A site that mixes exposed hydrophobic side chains with lysines and small polar groups poses an awkward problem: a binder has to cover the greasy parts without stranding a charge or a hydrogen-bond donor. The site here belonged to a DUF4252 domain-containing protein from Flavobacteriaceae, and the binder was a 90-residue helical miniprotein. All structures and binding outcomes below were computed, not measured.

Target sequence: MKKIISLIAILFITINTTAQIKEVSIDSKKNTKKTVRISNINLLGNLIGQLNKESNKDFYSMSYKDFKNTDQSDIKTFAIGNKETVKQYRDIMLTMILNKTNEKTIELEGNTISFKRKSNSIETLITNKDGKTSKMKWITKKHINILFPANKLN

Starting binder: SVEELVGMIAKYMGLTPKETQALLDAAEALEKKADDFFDAIIDFADALDKSPEAAEKSAIKTYKKAIKKGYKKEGKALFNAFMTVVKKAQ

This is the structural model for those sequences.
């Protein structure tokens, strides 16, 4: 029993070390890997959102666990665009919260993005070019500010 | 939905079906009284990711908010359900 507990503790340490190594490797050795993580939000072991930037291009994308098809551990990604488009995307959600707008739909990089508001939280439905849909989980106003950090987008 | 958020907590914490139903019932009852308690459930889940202590503080904050809004009964039920989760995390 004590030996099993020790193995679990070692596993935790290994996981944390692996995450740190991955981030350093991405930042230091990229000729073939073109994306950098700007920010992310996890909730109870699920990727709620991750903002990515191409290393050598003013182009951003969003990665998330698909909560529409929860039987699969699929990470989905949709393109957003340049930094100005990212700020507009963030502001759509913040304005919906401020103005208590229930729903809004936009076209973005060939995808249809549908926002739904409940209280101060936004749920996002993504429909790709093939008509297949996926869902990004509810993010609060606090999450939006973490995911789209002013200090990295201004 | 509240059911989706409770399901995430239940799976993460290994709640029994009885504990899950108690949390769901309490969360739905309070959220039905005021929509802003939907965000409070998300805040509890965020706090649970940090520590049992943070989750306890979030549970207390939600209960105080419920009392202030006149929902003491519903607030107490959710607080007890949250504290069951906190106990499992300790």
């Amino acid at each position: 029993m004590k030996k099993i507990i020790s193995l679990i503790a070692i596993l935790f340490i290994t996981i944390n070390t692996t995450a740190q190594i991955k981030e350093v490797s991405i930042d230091s050795k990229k000729n073939t890997k073109k994306t950098v993580r700007i920010s992310n939000i996890n909730l109870l072991g699920n990727l709620i959102g991750q903002l990515n930037k191409e290393s050598n291009k003013d182009f951003y994308s969003m990665s998330y666990k698909d909560f529409k098809n929860t039987d699969q551990s699929d990470i989905k990604t949709f393109a957003i665009g340049n930094k100005e488009t990212v700020k507009q995307y963030r502001d759509i959600m913040l304005t919906m919260i401020l103005n208590k707008t229930n729903e809004k739909t936009i076209e973005l990089e060939g995808n249809t993005i549908s926002f739904k508001r409940k209280s101060n939280s936004i749920e996002t439905l993504i429909t790709n070019k093939d008509g297949k849909t996926s869902k990004m989980k509810w993010i609060t106003k606090k999450h939006i500010n973490i995911l789209f950090p002013a200090n990295k987008l201004n | 939905s509240v059911e989706e958020l409770v399901g995430m907590i239940a799976k993460y914490m290994g709640l029994t079906p009885k504990e899950t139903q108690a949390l769901l019932d309490a969360a739905e009852a309070l959220e039905k009284k005021a929509d802003d308690f939907f965000d409070a459930i998300i805040d509890f889940a965020d706090a649970l990711d940090k520590s049992p202590e943070a989750a306890e503080k979030s549970a207390i904050k939600t209960y105080k908010k419920a009392i202030k809004k006149g929902y003491k009964k519903e607030g107490k039920a959710l607080f007890n359900a949250f504290m069951t989760v906190v106990k499992k995390a300790q």

Each variant was compared with the parent, meaning the best design up to that point. Swaps always refer to the binder.

The first variant combined E31A, D35A, D36K and I42T. Glu31 had formed a salt bridge with target Lys118, Asp35 and Asp36 had grazed target Ser119, and Ile42 had rested on target Thr140. The predicted change in binding was a large decrease, with no reliable pose. Removing acids and adding a lysine near a target lysine plausibly spoiled the charge match.

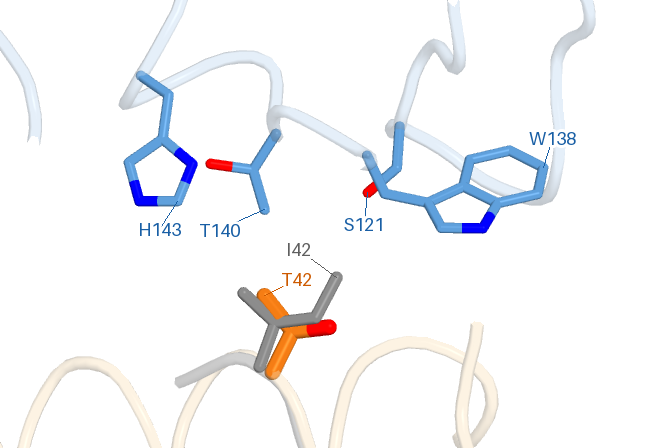
I42T laid onto the parent's pose near target Thr140 and His143, with the old side chain gray, the new one orange and target residues blue. Here and below, any dashes link polar atoms that lie close in one sampled model; the text counts only contacts that most of the models share.

Next came Y12L, D39T and A45L. Tyr12 had lain against target Leu44, Ala45 against target Leu43 and Leu44, and Asp39 had hydrogen-bonded to target Ser119, Ser121 and the Asn120 backbone. Here the swaps sharply lowered predicted binding, leaving no trustworthy placement. Threonine may have been a poor substitute for the carboxylate, or leucine too bulky at 45.

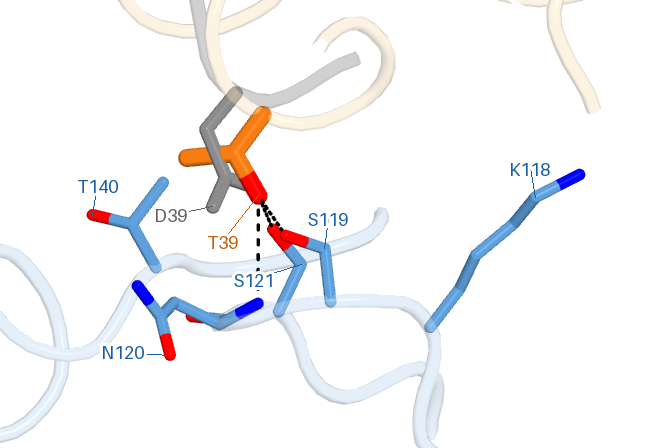
D39T beside target Ser119, Asn120 and Ser121.

D39T was also tried with M8H and D35Q, at the edge of the site. Met8 had nestled among target Leu43, Asn46, Phe67 and Lys137. This variant's predicted affinity fell steeply, and its pose was uncertain. Besides the loss of Asp39, a polar imidazole probably suited that largely greasy patch poorly.

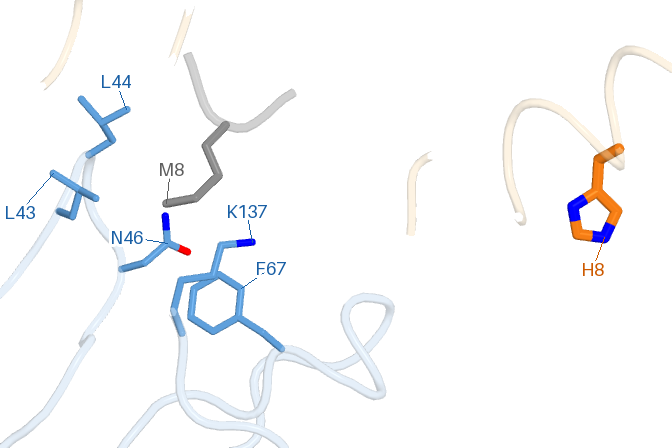
M8H laid onto the parent's pose among target Leu43, Asn46, Phe67 and Lys137.

E4Q, D39S and D49E changed Asp39 and both ends of the interface. Glu4 had paired with target Lys135 and Lys137, close to the like charge of target Glu123. Asp49 had touched both target leucines and hydrogen-bonded to the Leu44 backbone. The variant was a weaker predicted binder than the parent. Glu49 preserved those contacts, Gln4 hydrogen-bonded to target Lys137 and the Phe67 backbone, and Ser39 held only target Ser119, which also gained a bond from the Asp36 backbone. Lost salt bridges and a thinner polar network were the likely costs.

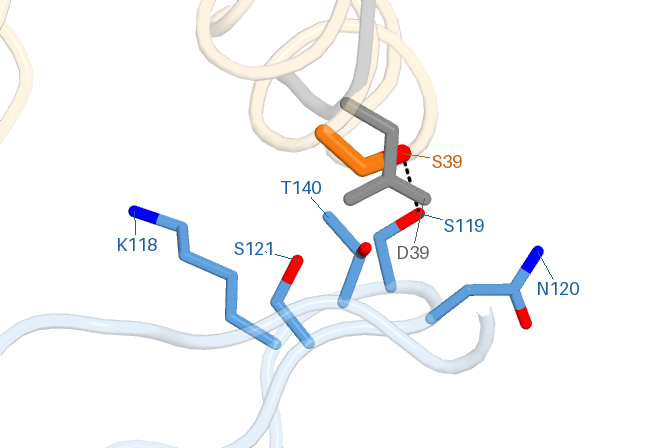
D39S beside target Ser119, Asn120 and Ser121.

M8Y, Y12V and I42Y reshaped the side chains lying on target Phe67, Leu44 and Thr140, respectively. The computed result was a large drop in binding, without a dependable pose. The new rings may have crowded the interface, while valine may have fallen short of Leu44.

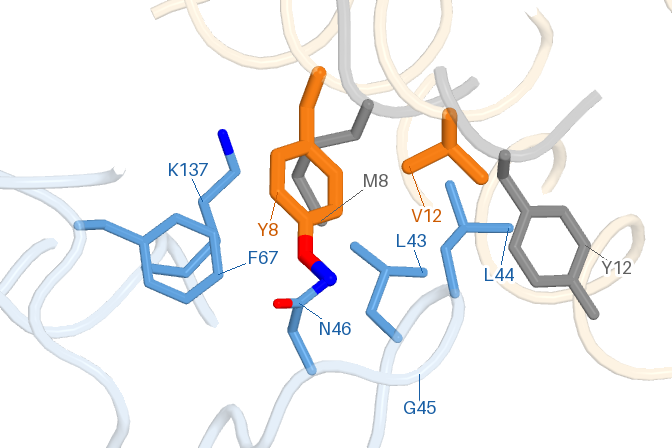
M8Y and Y12V near target Leu43, Leu44 and Phe67.

E4Q, E31Q, D35V and D49A neutralized acids that had faced target Lys135 and Lys137, Lys118, Ser119 and Leu44, respectively. These swaps cut predicted binding severely, and no convincing complex emerged. Stripping so much negative charge from opposite a lysine-rich surface was a plausible cause.

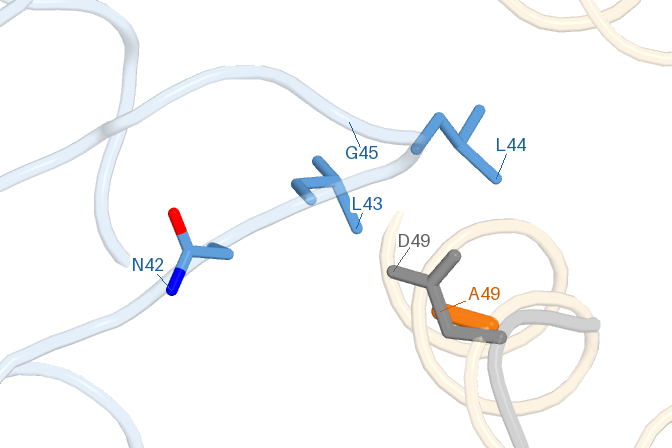
D49A laid onto the parent's pose near target Leu43 and Leu44.

E4D, D39I and I42V shortened the acid facing the target lysines, put a hydrocarbon against the target's serine loop and trimmed the contact with target Thr140. Modelled affinity decreased greatly, with no settled pose. I would suspect D39I, since isoleucine's side chain cannot hydrogen-bond, although it was not tested alone.

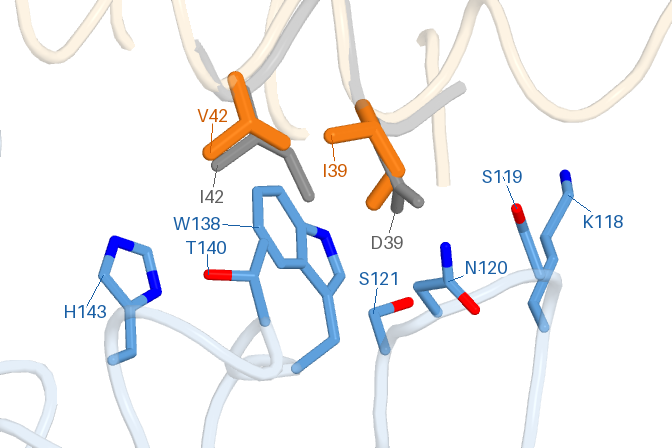
D39I and I42V near target Ser119, Asn120, Ser121 and Thr140.

Then came E4R, D46K and K50A. Glu4 had paired with the target lysines, Asp46 had hydrogen-bonded to target His143, and Lys50 had lacked a steady partner. This was a far weaker predicted binder than the parent and could not be placed reliably. The charge reversals probably turned attraction into repulsion.

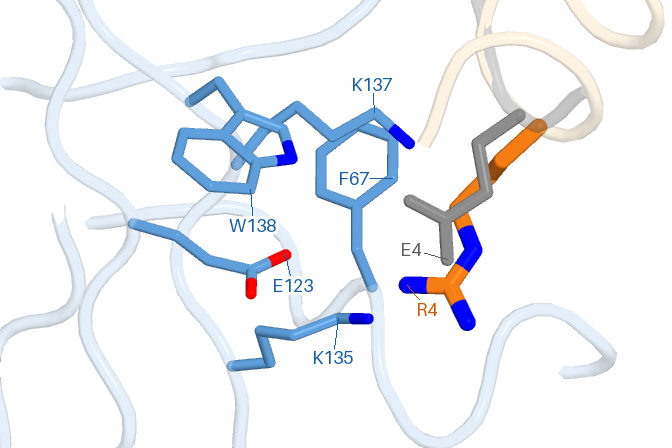
E4R laid onto the parent's pose near target Glu123, Lys135 and Lys137.

Another variant joined E4D, Y12R, D35E and F79Y. Glu4 had bridged to target Lys135 and Lys137, Tyr12 had covered target Leu44, Asp35 had only brushed target Lys118 and Ser119, and Phe79 had made no lasting contact. The predicted effect on binding was an increase, and all four swaps were carried forward. Asp4 kept the Lys135 bridge, Arg12 still lay on Leu44, and Tyr79 remained unengaged. Glu35 now packed against Lys118 and Ser119 and hydrogen-bonded to the Ser119 backbone. Its extra methylene offered the clearest explanation, though the swaps could not be separated.

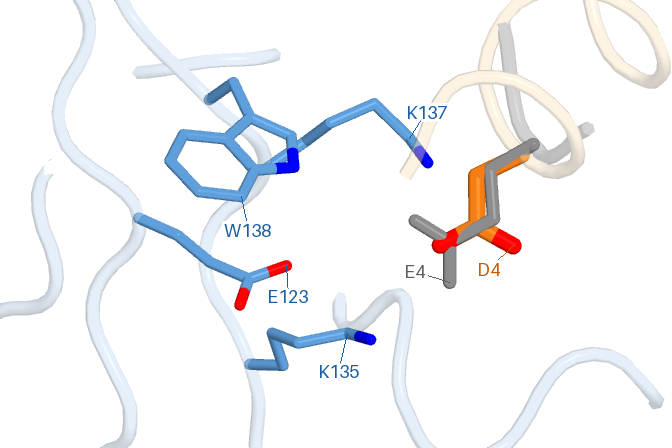
E4D near target Glu123, Lys135 and Lys137.

On this parent, L5R, I9T, E35R and L48Q were tested. Leu5 had no regular target partner, Ile9 and Leu48 had leaned on target Leu44, and Glu35 had met the target's serine loop. Here predicted binding dropped sharply, and the pose became unreliable. Polar groups around Leu44 and an arginine beside target Lys118 both looked chemically mismatched.

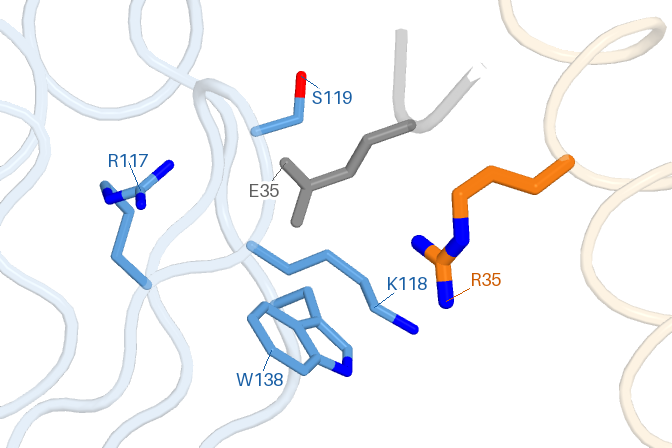
E35R laid onto the parent's pose near target Arg117, Lys118 and Ser119.

L5P, F38L and L48F followed. Leu5 sat in the first helix without a steady target contact, Phe38 had packed against target Lys118, Ser121 and Trp138, and Leu48 against target Leu44. The variant's computed affinity plunged, with no credible pose. Proline could have disrupted the helix, and leucine offered less surface than the Phe38 ring.

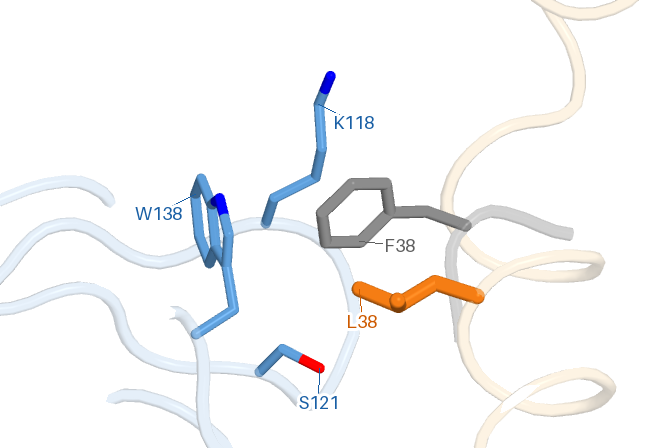
F38L laid onto the parent's pose near target Lys118, Ser121 and Trp138.

S1D and L5I altered the N-terminal end, where Ser1 had skimmed target Trp138 and Leu5 had held nothing consistently. The variant was a stronger predicted binder and replaced the parent. Asp1 formed a salt bridge with target Lys118, probably the main benefit. Ile5 made no steady contact, but Asp4 now packed against target Lys137 and Asp39 added a hydrogen bond to target Asn120.

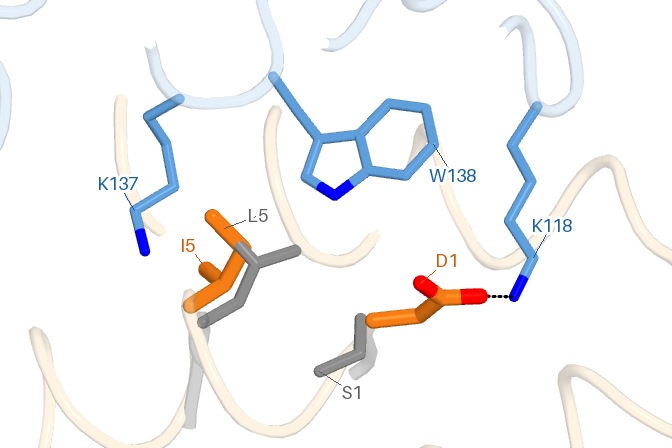
S1D and L5I near target Lys118, Lys137 and Trp138.

E35A, D39S and L48A shrank side chains along the third helix. In this parent, Glu35 had also bridged to target Arg117, Asp39 had bonded across the serine loop, and Leu48 had touched target Leu44. The predicted change was a large loss of binding. Ala35 hardly reached target Ser119, Ser39 kept only target Ser121 and the Asn120 backbone, and Ala48 lost Leu44. The shorter side chains apparently could not span the gap.

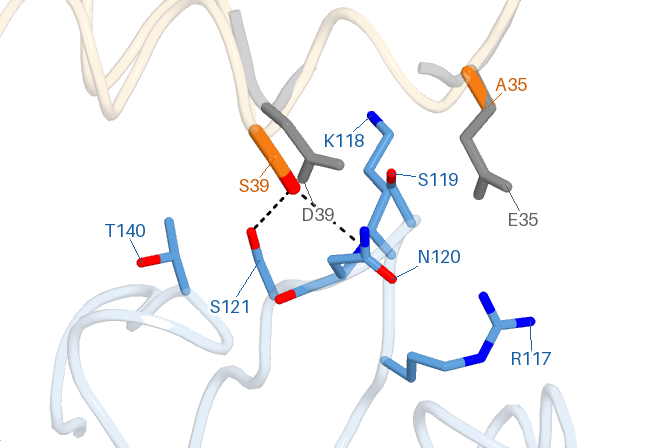
D39S and E35A near target Arg117, Ser119, Asn120 and Ser121.

M8L, M13F and D25R came next. Met8 had contacted target Leu43, Leu44, Phe67 and Lys137, while Met13 and Asp25 had no stable target partners. These swaps raised predicted binding and were all retained. Leu8 kept only Phe67 and Lys137, Phe13 just grazed Leu44, and Arg25 touched nothing steadily. Asp4 and Leu48 also lost packing against the target, so the contacts did not explain the gain.

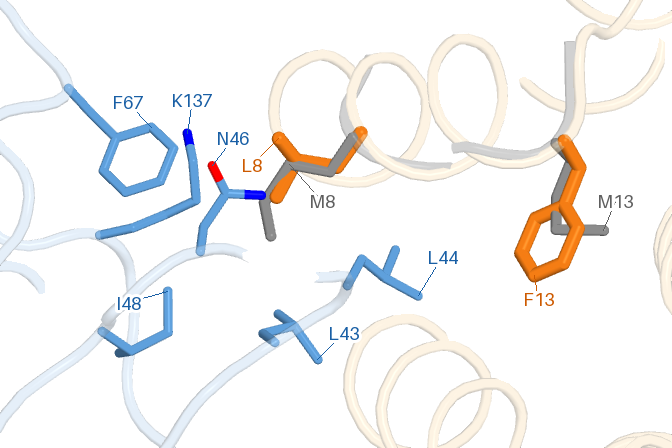
M8L and M13F near target Leu43, Leu44, Phe67 and Lys137.

D1S, D4E and L8M restored starting residues, alongside E31V. Asp1 and Glu31 had both paired with target Lys118, Asp4 with target Lys137, and Leu8 had rested on target Phe67 and Lys137. Predicted affinity decreased dramatically. Met8 regained its broad contacts and Glu4 bridged to both Lys135 and Lys137, but neither Ser1 nor Val31 could pair with Lys118. Losing those salt bridges probably outweighed the recovered contacts.

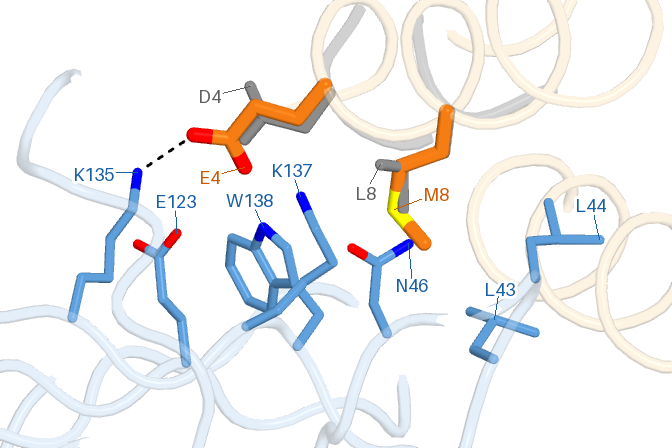
L8M and D4E near target Leu43, Leu44, Lys135 and Lys137.

D39N and D49H replaced the acids bonded to the target's serine loop and Leu44 backbone. The variant was a much weaker predicted binder than the parent, and its pose shifted. Asn39 held only target Ser121, while His49 kept the backbone bond but lost its packing on the target leucines. Ile9 also came off target Leu44. Asparagine matches aspartate in size, so charge may have mattered at 39, though D49H could share the blame.

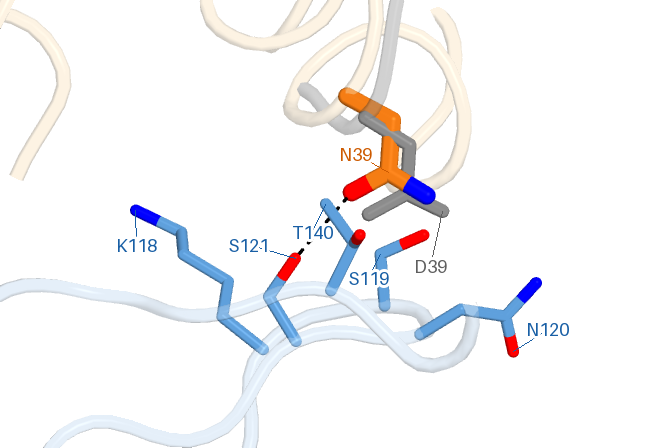
D39N beside target Ser119, Asn120 and Ser121.

The best design overall carried S1D, E4D, L5I, M8L, Y12R, M13F, D25R, D35E and F79Y. It had a confidently modelled interface and far better predicted binding than the start.

Final binder: DVEDIVGLIAKRFGLTPKETQALLRAAEALEKKAEDFFDAIIDFADALDKSPEAAEKSAIKTYKKAIKKGYKKEGKALYNAFMTVVKKAQ

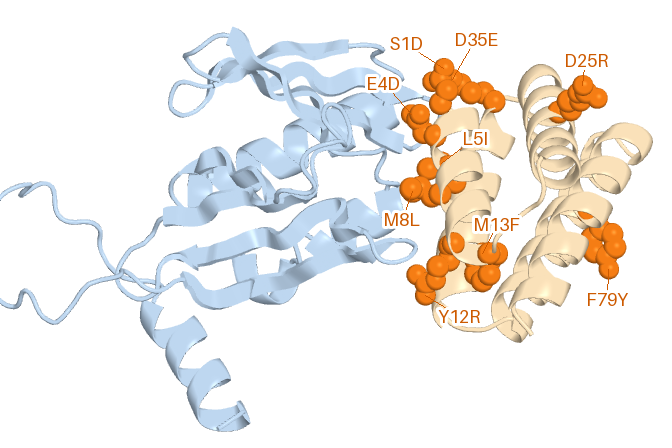
The final complex, with the target pale blue, the binder pale orange and side chains that differ from the start as orange spheres.

The predictions favored acids facing the target's basic and polar groups: Asp1 and Glu31 at Lys118, Asp4 at Lys137, Glu35 at the Ser119 backbone and Asp46 at His143. Asp39 anchored the target's Ser119 to Ser121 loop, and every variant replacing it fared worse, though always with other swaps present.

They also favored close-fitting nonpolar side chains: Leu8 on target Phe67, Ile9 and the small Ala45 at the target's leucine patch, Phe38 on target Trp138 and Ile42 on target Thr140. Arg12 and Asp49 showed that charged residues could lie on target Leu44 while hydrogen-bonding to its backbone. On this computed, combined-swap evidence, the things to avoid were neutralizing or reversing the interface acids, shortening Glu35, adding bulk at 42 or 45, and putting proline in the first helix.